Mutational analysis of a minibinder against a Baoshanvirus phage protein

The binder covers a patch of β-sheet on a phage protein from Baoshanvirus, together with neighboring loops and short stretches of helix. The surface offers exposed hydrophobic side chains alongside polar and charged ones.

The target sequence, which may be one domain of the protein, is: MITEKQNHFIDVLESKGLEVIIEGNSVIVNDTEGNFTTMEFLEDDYIEFSDRHLRGKEFSLDQVHTLMVTILNKFRI

The starting minibinder, 78 residues long, is: SRYRITAYDDGGNHDLEKARVAAEELNAKAVIYRDDNGRLVIDIEAESEFEAKKLGSAIADAAFPPDEDFRLSSKRLN

Computed backbone of the complex, before any changes:
């Protein structure tokens, strides 16, 4: 079961035309062209990106602007 | 099913051997090579595209220096 903040995060991503797929705490965000990025939902509404320079850094789902900039850059939006 | 994960970066500074070691450690059935454009390619046998993307992401991450940016794409081969 996803939290309200996780659901809001998903809704914002979908509003940008991205697809979000979740299995357990593992999250994949896709565009329509085959590009994707991966992340993990963590406790207390944090996330961790799989990206090499971001791995080990926890981001709060309250930091919506920072999260969107990071994710959308992967899709050149 | 078979999936092709391609990693895109501007410099091509990936290490195929590190990718192969990571694939072995993850017990992934992967064939790892450079394409004609010098990009890292990971062809993975997986039960789902979700699994293929998670494994491919981990393998690609091992292949690049920690400070190098790259993007990922996937394609189902069969």
């Amino acid at each position: 079961m996803i939290t309200e903040k996780q659901n809001h995060f998903i809704d914002v991503l979908e509003s940008k035309g991205l697809e979000v797929i979740i299995e357990g705490n593992s999250v994949i965000v896709n565009d329509t062209e085959g590009n994707f990025t991966t992340m993990e939902f963590l406790e207390d509404d944090y996330i961790e990106f799989s990206d090499r320079h971001l791995r080990g850094k926890e981001f709060s789902l309250d930091q919506v602007h920072t999260l969107m900039v990071t994710i959308l850059n992967k899709f050149r939006i | 099913s078979r999936y092709r994960i391609t990693a895109y970066d501007d410099g091509g500074n990936h290490d195929l051997e590190k990718a192969r070691v990571a694939a072995e450690e993850l017990n992934a059935k992967a064939v790892i090579y450079r394409d004609d454009n010098g990009r890292l390619v990971i062809d993975i046998e997986a039960e789902s595209e979700f699994e293929a993307k998670k494994l491919g992401s981990a393998i690609a991450d091992a292949a690049f220096p920690p400070d190098e940016d790259f993007r990922l794409s996937s394609k189902r081969l069969n």

All structures and effects on binding are computed with a model, not measured. At the start, the binder's second helix lies across the target sheet, the following loop reaches target His53 and Lys74, and the fourth strand pairs with the backbone of target Gly34 and Phe36. Mutations are always in the binder, and each design is made from and compared with the current lead, initially the starting sequence.

The first design combines P66E and S73N. Loop residue Pro66 shares a backbone hydrogen bond with target His53, while strand residue Ser73 only grazes target Gly34, Asn35 and Phe36. The result is a large predicted gain, and both mutations are carried forward. Glu66 keeps a backbone bond to target His53 and forms a salt bridge with target Arg52. Binder Asn73 hydrogen-bonds to target Asn35 and the Glu33 backbone. Charge pairing and the longer reach of the amide may both contribute.

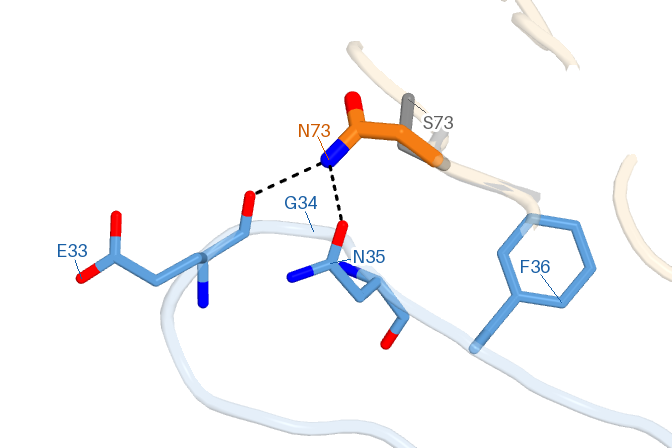
S73N near target Glu33, Gly34, Asn35 and Phe36, with the old side chain gray, the new one orange and target residues blue. These views use one predicted model apiece and draw its polar contacts as dashes; the text counts only contacts that most of the models share.

Next come K53W and S74V. Helix residue Lys53 lies against target Ile28 and Phe36 and hydrogen-bonds to target Asn30; Ser74 pairs with the target Gly34 backbone and touches Phe36. This design ranks far lower. The model cannot place it reliably, so crowding by the bulkier side chains is only a conjecture.

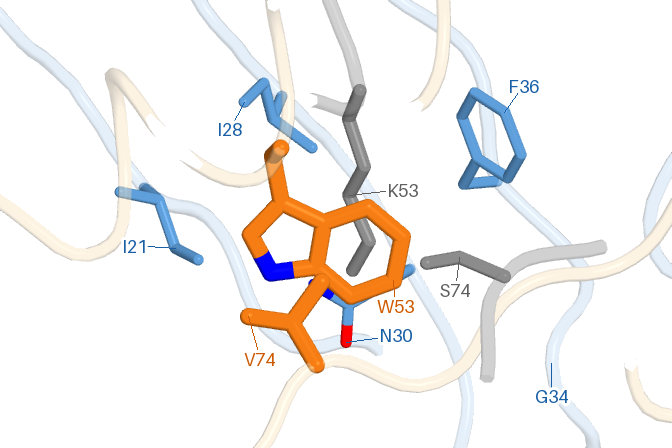
K53W and S74V near target Ile28, Asn30, Gly34 and Phe36.

D61S alters a helix aspartate that forms a salt bridge with target Arg52 and hydrogen-bonds to its backbone. The ranking is essentially unchanged, and the current lead stays. Ser61 only brushes target Ser50 through Arg52, while binder Phe70 gains contact with target Asp51. The aspartate's interactions apparently bring little net benefit.

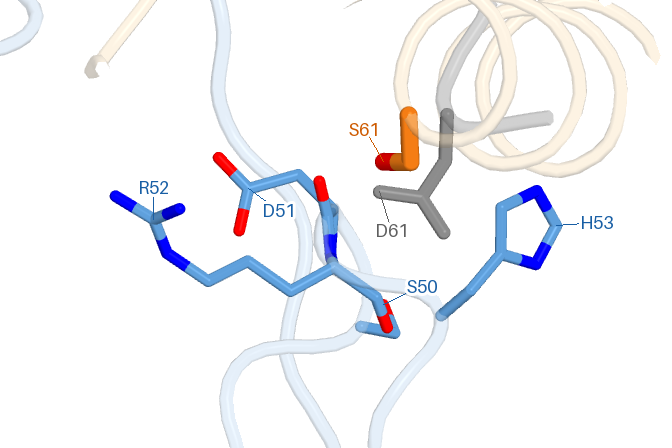
D61S beside target Ser50, Asp51, Arg52 and His53.

K53V with S74H replaces the lysine bonded to target Asn30 and the serine paired with target Gly34. The calculation strongly disfavors the pair. Val53 still touches target Ile28 and Phe36, and His74 takes over bonding to Asn30, but binder Lys54 loses its packing against the sheet. A short, branched valine may seat the helix poorly, although the histidine could share the blame.

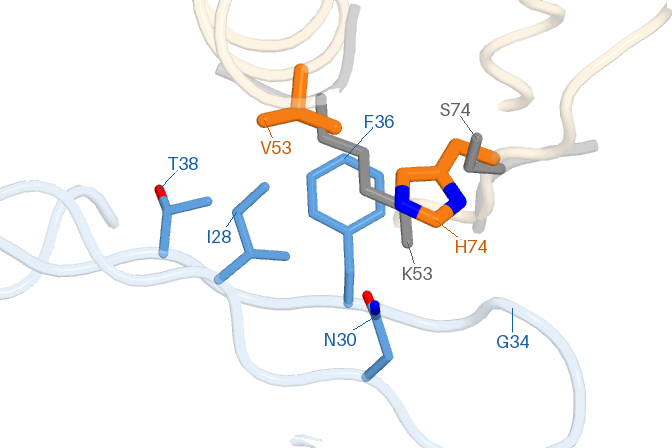
K53V and S74H near target Ile28, Asn30, Gly34 and Phe36.

In another design, S74H accompanies E68N. Loop residue Glu68 hardly reaches target His53, whereas Ser74 adjoins target Gly34 and Phe36. The combination is computed to be unfavorable. Asn68 remains peripheral, and His74 keeps the strand pairing while adding contact with target Gly34, so the contacts do not explain the loss.

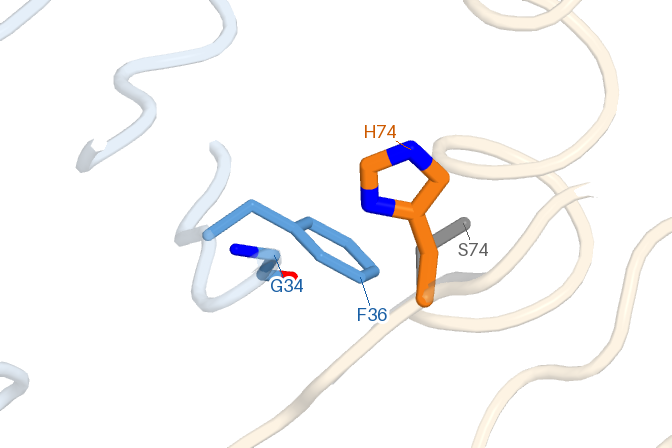
S74H beside target Gly34 and Phe36.

K53E reverses the charge next to target Ile28, Asn30 and Phe36, and F70L changes a loop residue whose backbone bonds to target Lys74. A large predicted loss follows. Glu53 retains the hydrophobic contacts but not the Asn30 bond, Leu70 loses its bond to Lys74, and the helix gives up packing on target Ile22 and Thr38. An acid may be poorly suited to a sheet that already carries glutamates, though K53E is not tested alone.

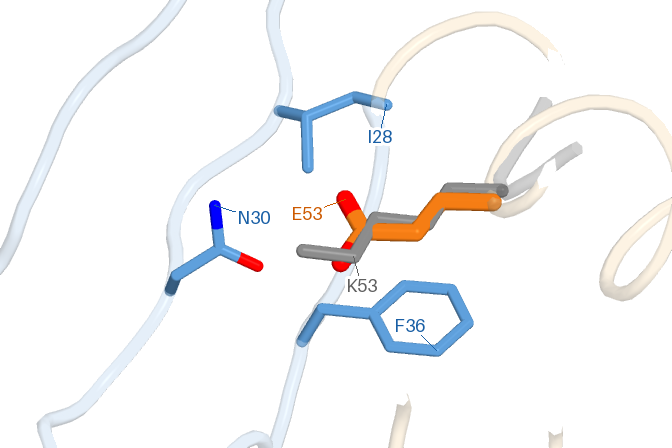
K53E near target Ile28, Asn30 and Phe36.

K54M is paired with the reversion N73S. Lys54 rests on target Ser26, Ile28 and Thr38 and forms a salt bridge with target Glu40; binder Asn73 bonds to target Glu33 and Asn35. The design ranks lower. Met54 preserves the packing without the salt bridge, and Ser73 makes only glancing contact. Lost polar interactions at either site could be responsible.

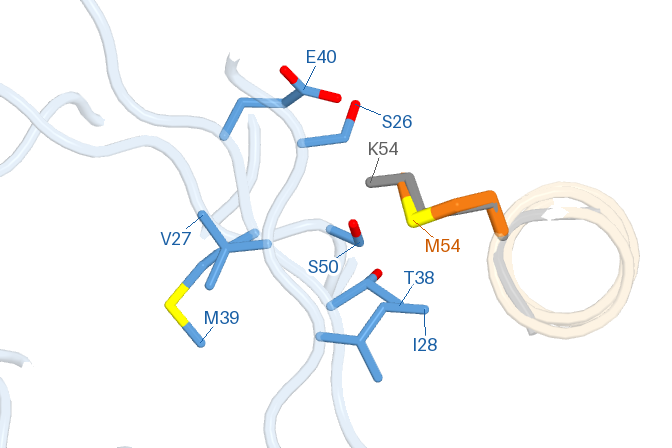
K54M near target Ser26, Ile28, Thr38 and Glu40.

E68M and F70L both fall in the loop, where Glu68 skims target His53 and the Phe70 backbone bonds to target Lys74. The calculation is indifferent, and neither is kept. Both new residues touch the target only lightly, while binder Asp69 gains a hydrogen bond to target His53. This tolerance suggests that K53E was the costlier partner of F70L earlier.

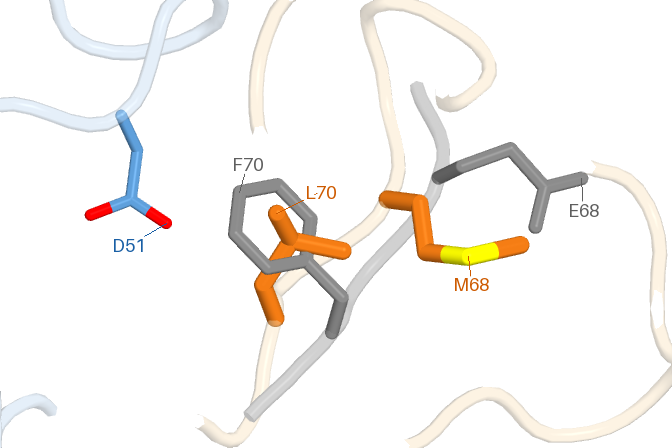
F70L and E68M near target Asp51.

D61N and L72G are then introduced together. Asp61 engages target Arg52, and Leu72 both packs against target Phe36 and pairs with its backbone. The design is computed to be strongly unfavorable. Asn61 bonds to the target Ser50 backbone, Gly72 keeps only the backbone pairing, and binder Lys54 loses its salt bridge to target Glu40. Glycine removes a hydrophobic contact and may loosen the strand, but this design cannot separate the mutations.

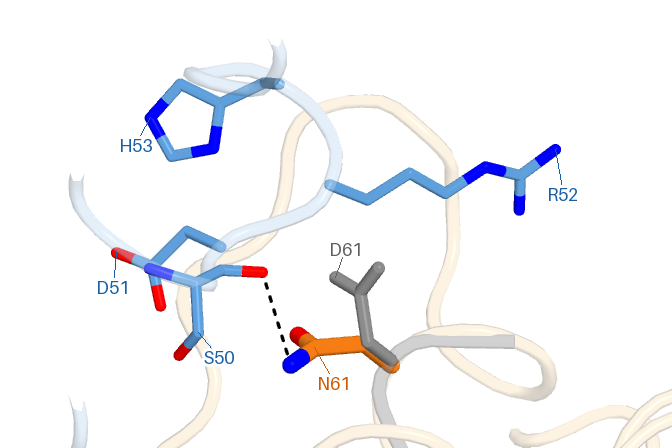
D61N beside target Ser50, Asp51, Arg52 and His53.

F50Q replaces a helix phenylalanine that covers target Ile21, Ile22, Glu23, Ser26 and Ile28. It gives a predicted loss. Gln50 reaches only Ile21 and Ile28 of that group, and binder Lys54 switches its salt bridge from target Glu40 to Glu23. A broad aromatic ring probably covers this isoleucine-rich patch better than a flexible amide.

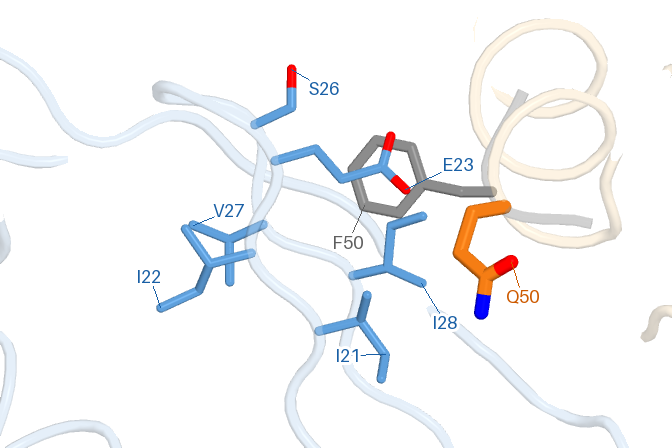
F50Q over target Ile21, Ile22, Glu23, Ser26 and Ile28.

E68Q and F70Y return to the loop positions that graze target His53 and bond to target Lys74. The design ranks about level with the current lead and is not adopted. The Gln68 backbone bonds to His53, and Tyr70 keeps the Lys74 bond while leaning on target Asp51. These added contacts seem to be worth little.

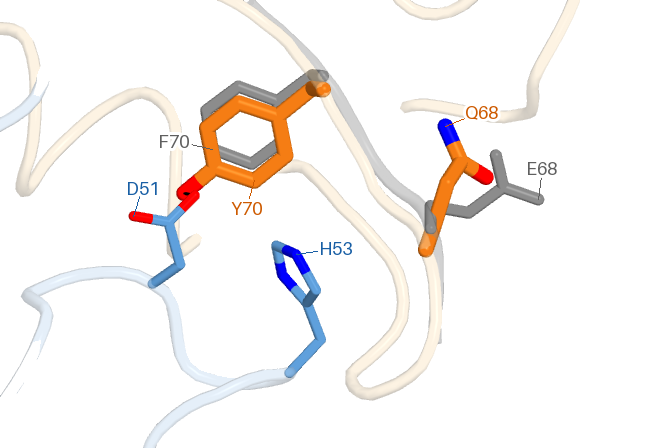
F70Y and E68Q near target Asp51 and His53.

K54I and N73V put branched hydrophobic residues in place of the lysine paired with target Glu40 and the asparagine bonded to target Glu33 and Asn35. The predicted loss is large. Ile54 touches target Ile28 and Thr38, and Val73 touches target Gly34 and Asn35, but their polar interactions are gone and binder Arg71 shifts away from target Asn73, Lys74 and Arg76. Nonpolar contact appears insufficient at one or both positions.

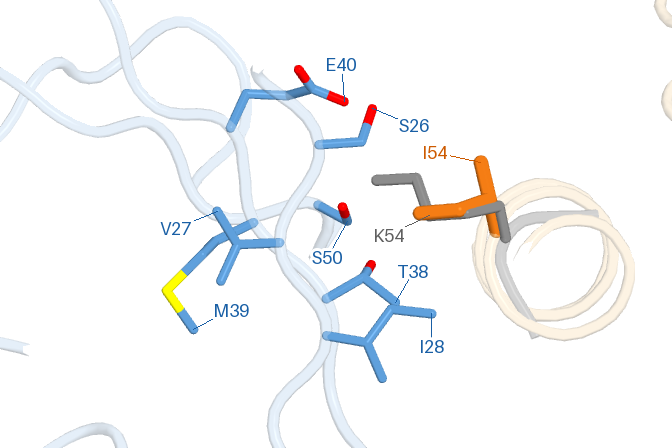
K54I near target Ser26, Ile28, Thr38 and Glu40.

L72G alone removes the leucine side chain lying against target Phe36. It is strongly disfavored by the calculation, which yields no dependable binding geometry. The leucine probably anchors the strand through packing, backbone stability or both, and its removal could account for the earlier result with D61N.

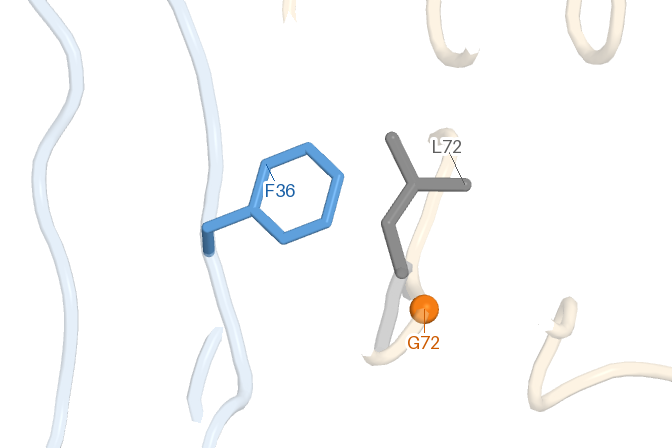
L72G beside target Phe36.

D61N alone neutralizes the aspartate paired with target Arg52. This design ranks higher and becomes the current lead. Asn61 hydrogen-bonds to the backbones of target Ser50 and Arg52 and packs against target Asp51. The amide can donate hydrogen bonds and avoids placing a negative charge beside Asp51, which plausibly outweighs the lost salt bridge. Serine, also neutral, may be too short to give the same benefit.

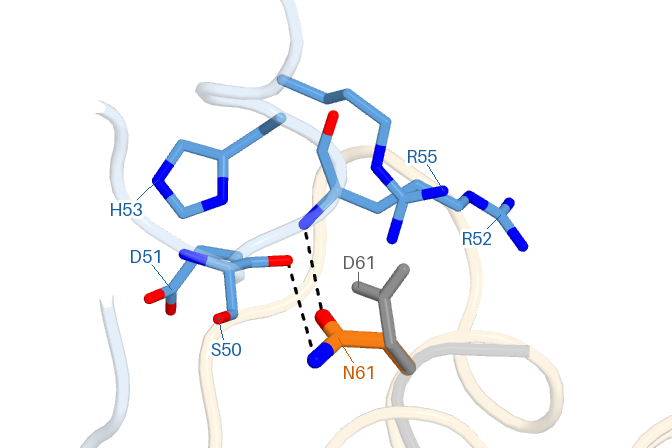
D61N near target Ser50, Asp51, Arg52, His53 and Arg55.

K53M and N73S change the lysine spanning target Ile28, Asn30 and Phe36 and the asparagine bonded to target Glu33 and Asn35. Together they are computed to be highly unfavorable. The modelled complex is too uncertain for its contacts to be read, although both mutations alter hydrogen-bonding groups and the costs may add up.

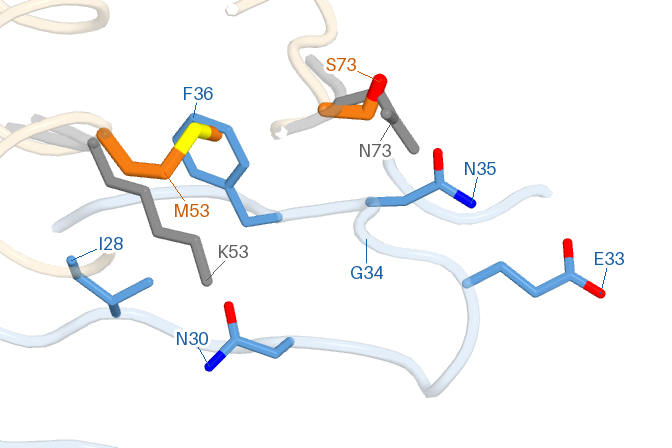
K53M and N73S, laid onto the current lead's pose, near target Ile28, Asn30, Glu33, Asn35 and Phe36.

P65H is combined with N73E. Loop residue Pro65 scarcely contacts target Arg52, while binder Asn73 sits against target Glu33, Gly34 and Asn35. The design ranks lower. His65 stays marginal, and Glu73 loses the asparagine's hydrogen bonds. A carboxylate cannot donate to a backbone carbonyl and may be repelled by target Glu33, though losing the proline's rigidity could also matter.

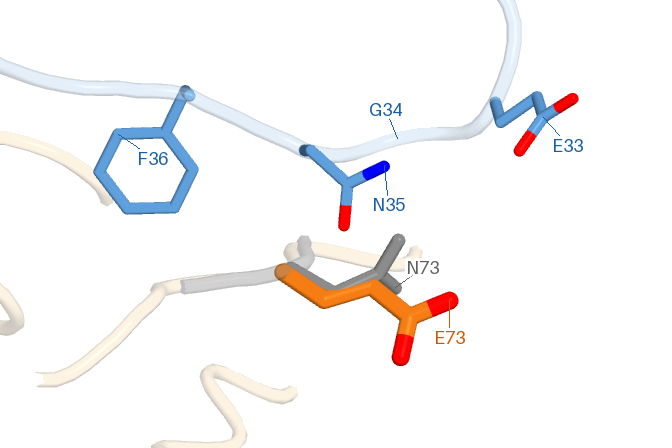
N73E beside target Glu33, Gly34, Asn35 and Phe36.

F70I replaces the phenylalanine whose backbone bonds to target Lys74. No appreciable change is predicted, and the current lead is retained. Ile70 keeps that bond, although binder Asn61 loses its bond to target Ser50. An interaction made through the main chain would explain why different side chains fit here.

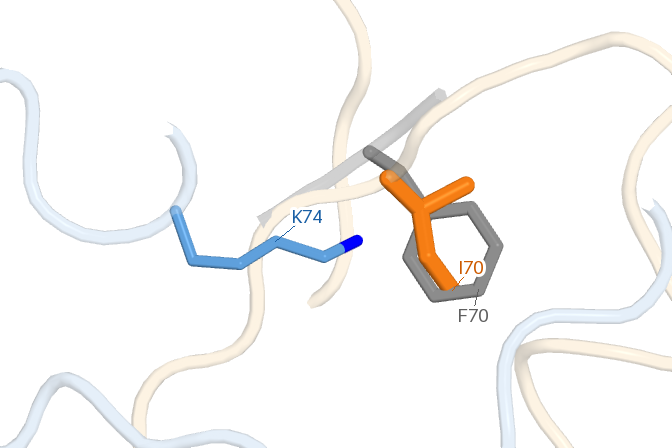
F70I beside target Lys74.

N61S and N73S shorten the asparagines that bond to target Ser50 and Arg52 and to target Glu33 and Asn35, respectively. The calculation strongly disfavors this design. Ser61 still bonds to the target backbone, but Ser73 loses its hydrogen bonds and binder Glu66 loses its backbone pairing with target His53. The contacts point toward position 73, without excluding a cost at 61.

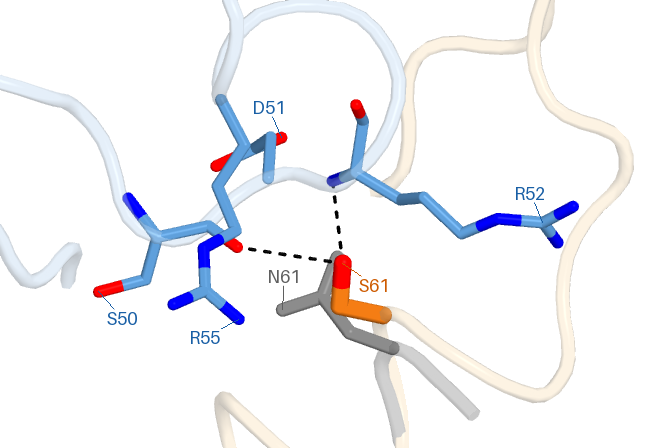
N61S near target Ser50, Asp51, Arg52 and Arg55.

S57H and A62W both lie in the second helix, where Ser57 touches and hydrogen-bonds to target Thr38 and Ala62 just reaches target Arg52. The pair is computed to be favorable and is carried forward. His57 keeps the Thr38 contacts, bonds to target Asp51 and rests on target Ser50. Trp62 packs against target Arg52, which regains its salt bridge with binder Glu66. The larger side chains probably fill unused space, though their separate contributions are unknown.

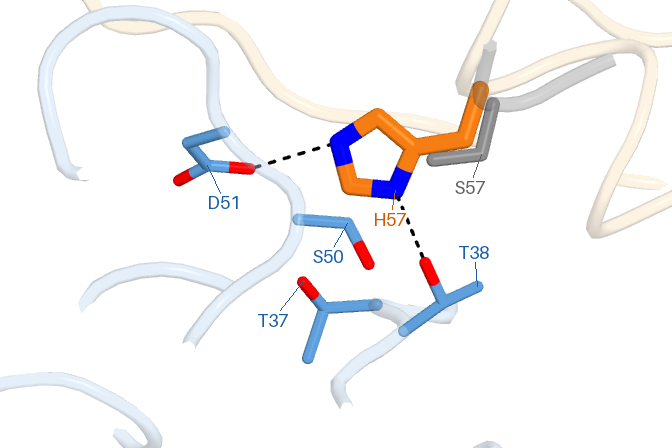
S57H near target Thr37, Thr38, Ser50 and Asp51.

This last design is the best overall. It carries S57H, D61N, A62W, P66E and S73N, ranks far higher than the start, and has a confidently predicted interface.

Its sequence is: SRYRITAYDDGGNHDLEKARVAAEELNAKAVIYRDDNGRLVIDIEAESEFEAKKLGHAIANWAFPEDEDFRLNSKRLN

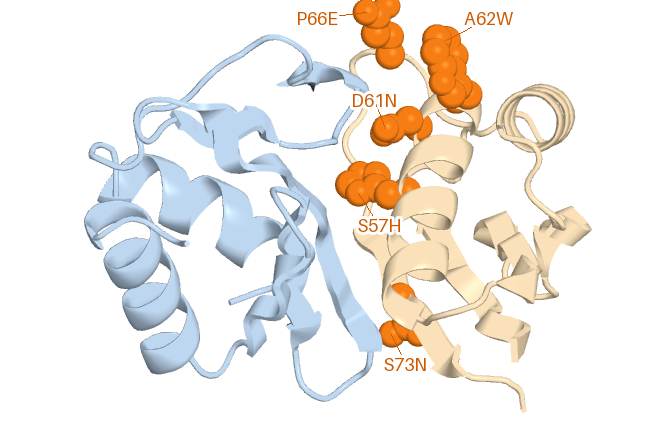
The final complex, with the target pale blue, the binder pale orange and side chains that differ from the start as orange spheres.

Against this target, the predictions favor hydrophobic cover of the sheet, bordered by well-placed polar groups. Binder Phe50 supplies an aromatic ring over target Ile21, Ile22 and Ile28, while binder Leu72 and Ile5 pack on target Phe36. The paired strand does best with asparagine at 73, bonding to target Glu33 and Asn35, and a small serine at 74. Lysines at binder positions 53 and 54 offer both packing and a polar tip, although in the final model Lys54 bonds to target Ser26 rather than Glu40. The preferences at 53, 54, 73 and 74 all rest on paired mutations.

Around target Ser50, Asp51 and Arg52, the predictions favor a neutral amide at binder position 61 and, as members of favorable pairs, histidine at 57, tryptophan at 62 and glutamate at 66. Binder positions 68 and 70 accept several substitutions without predicted gain. The calculation argues against glycine at 72 and glutamine at 50 and, less directly, against replacing either lysine, giving up the amide at 73 or enlarging residue 74.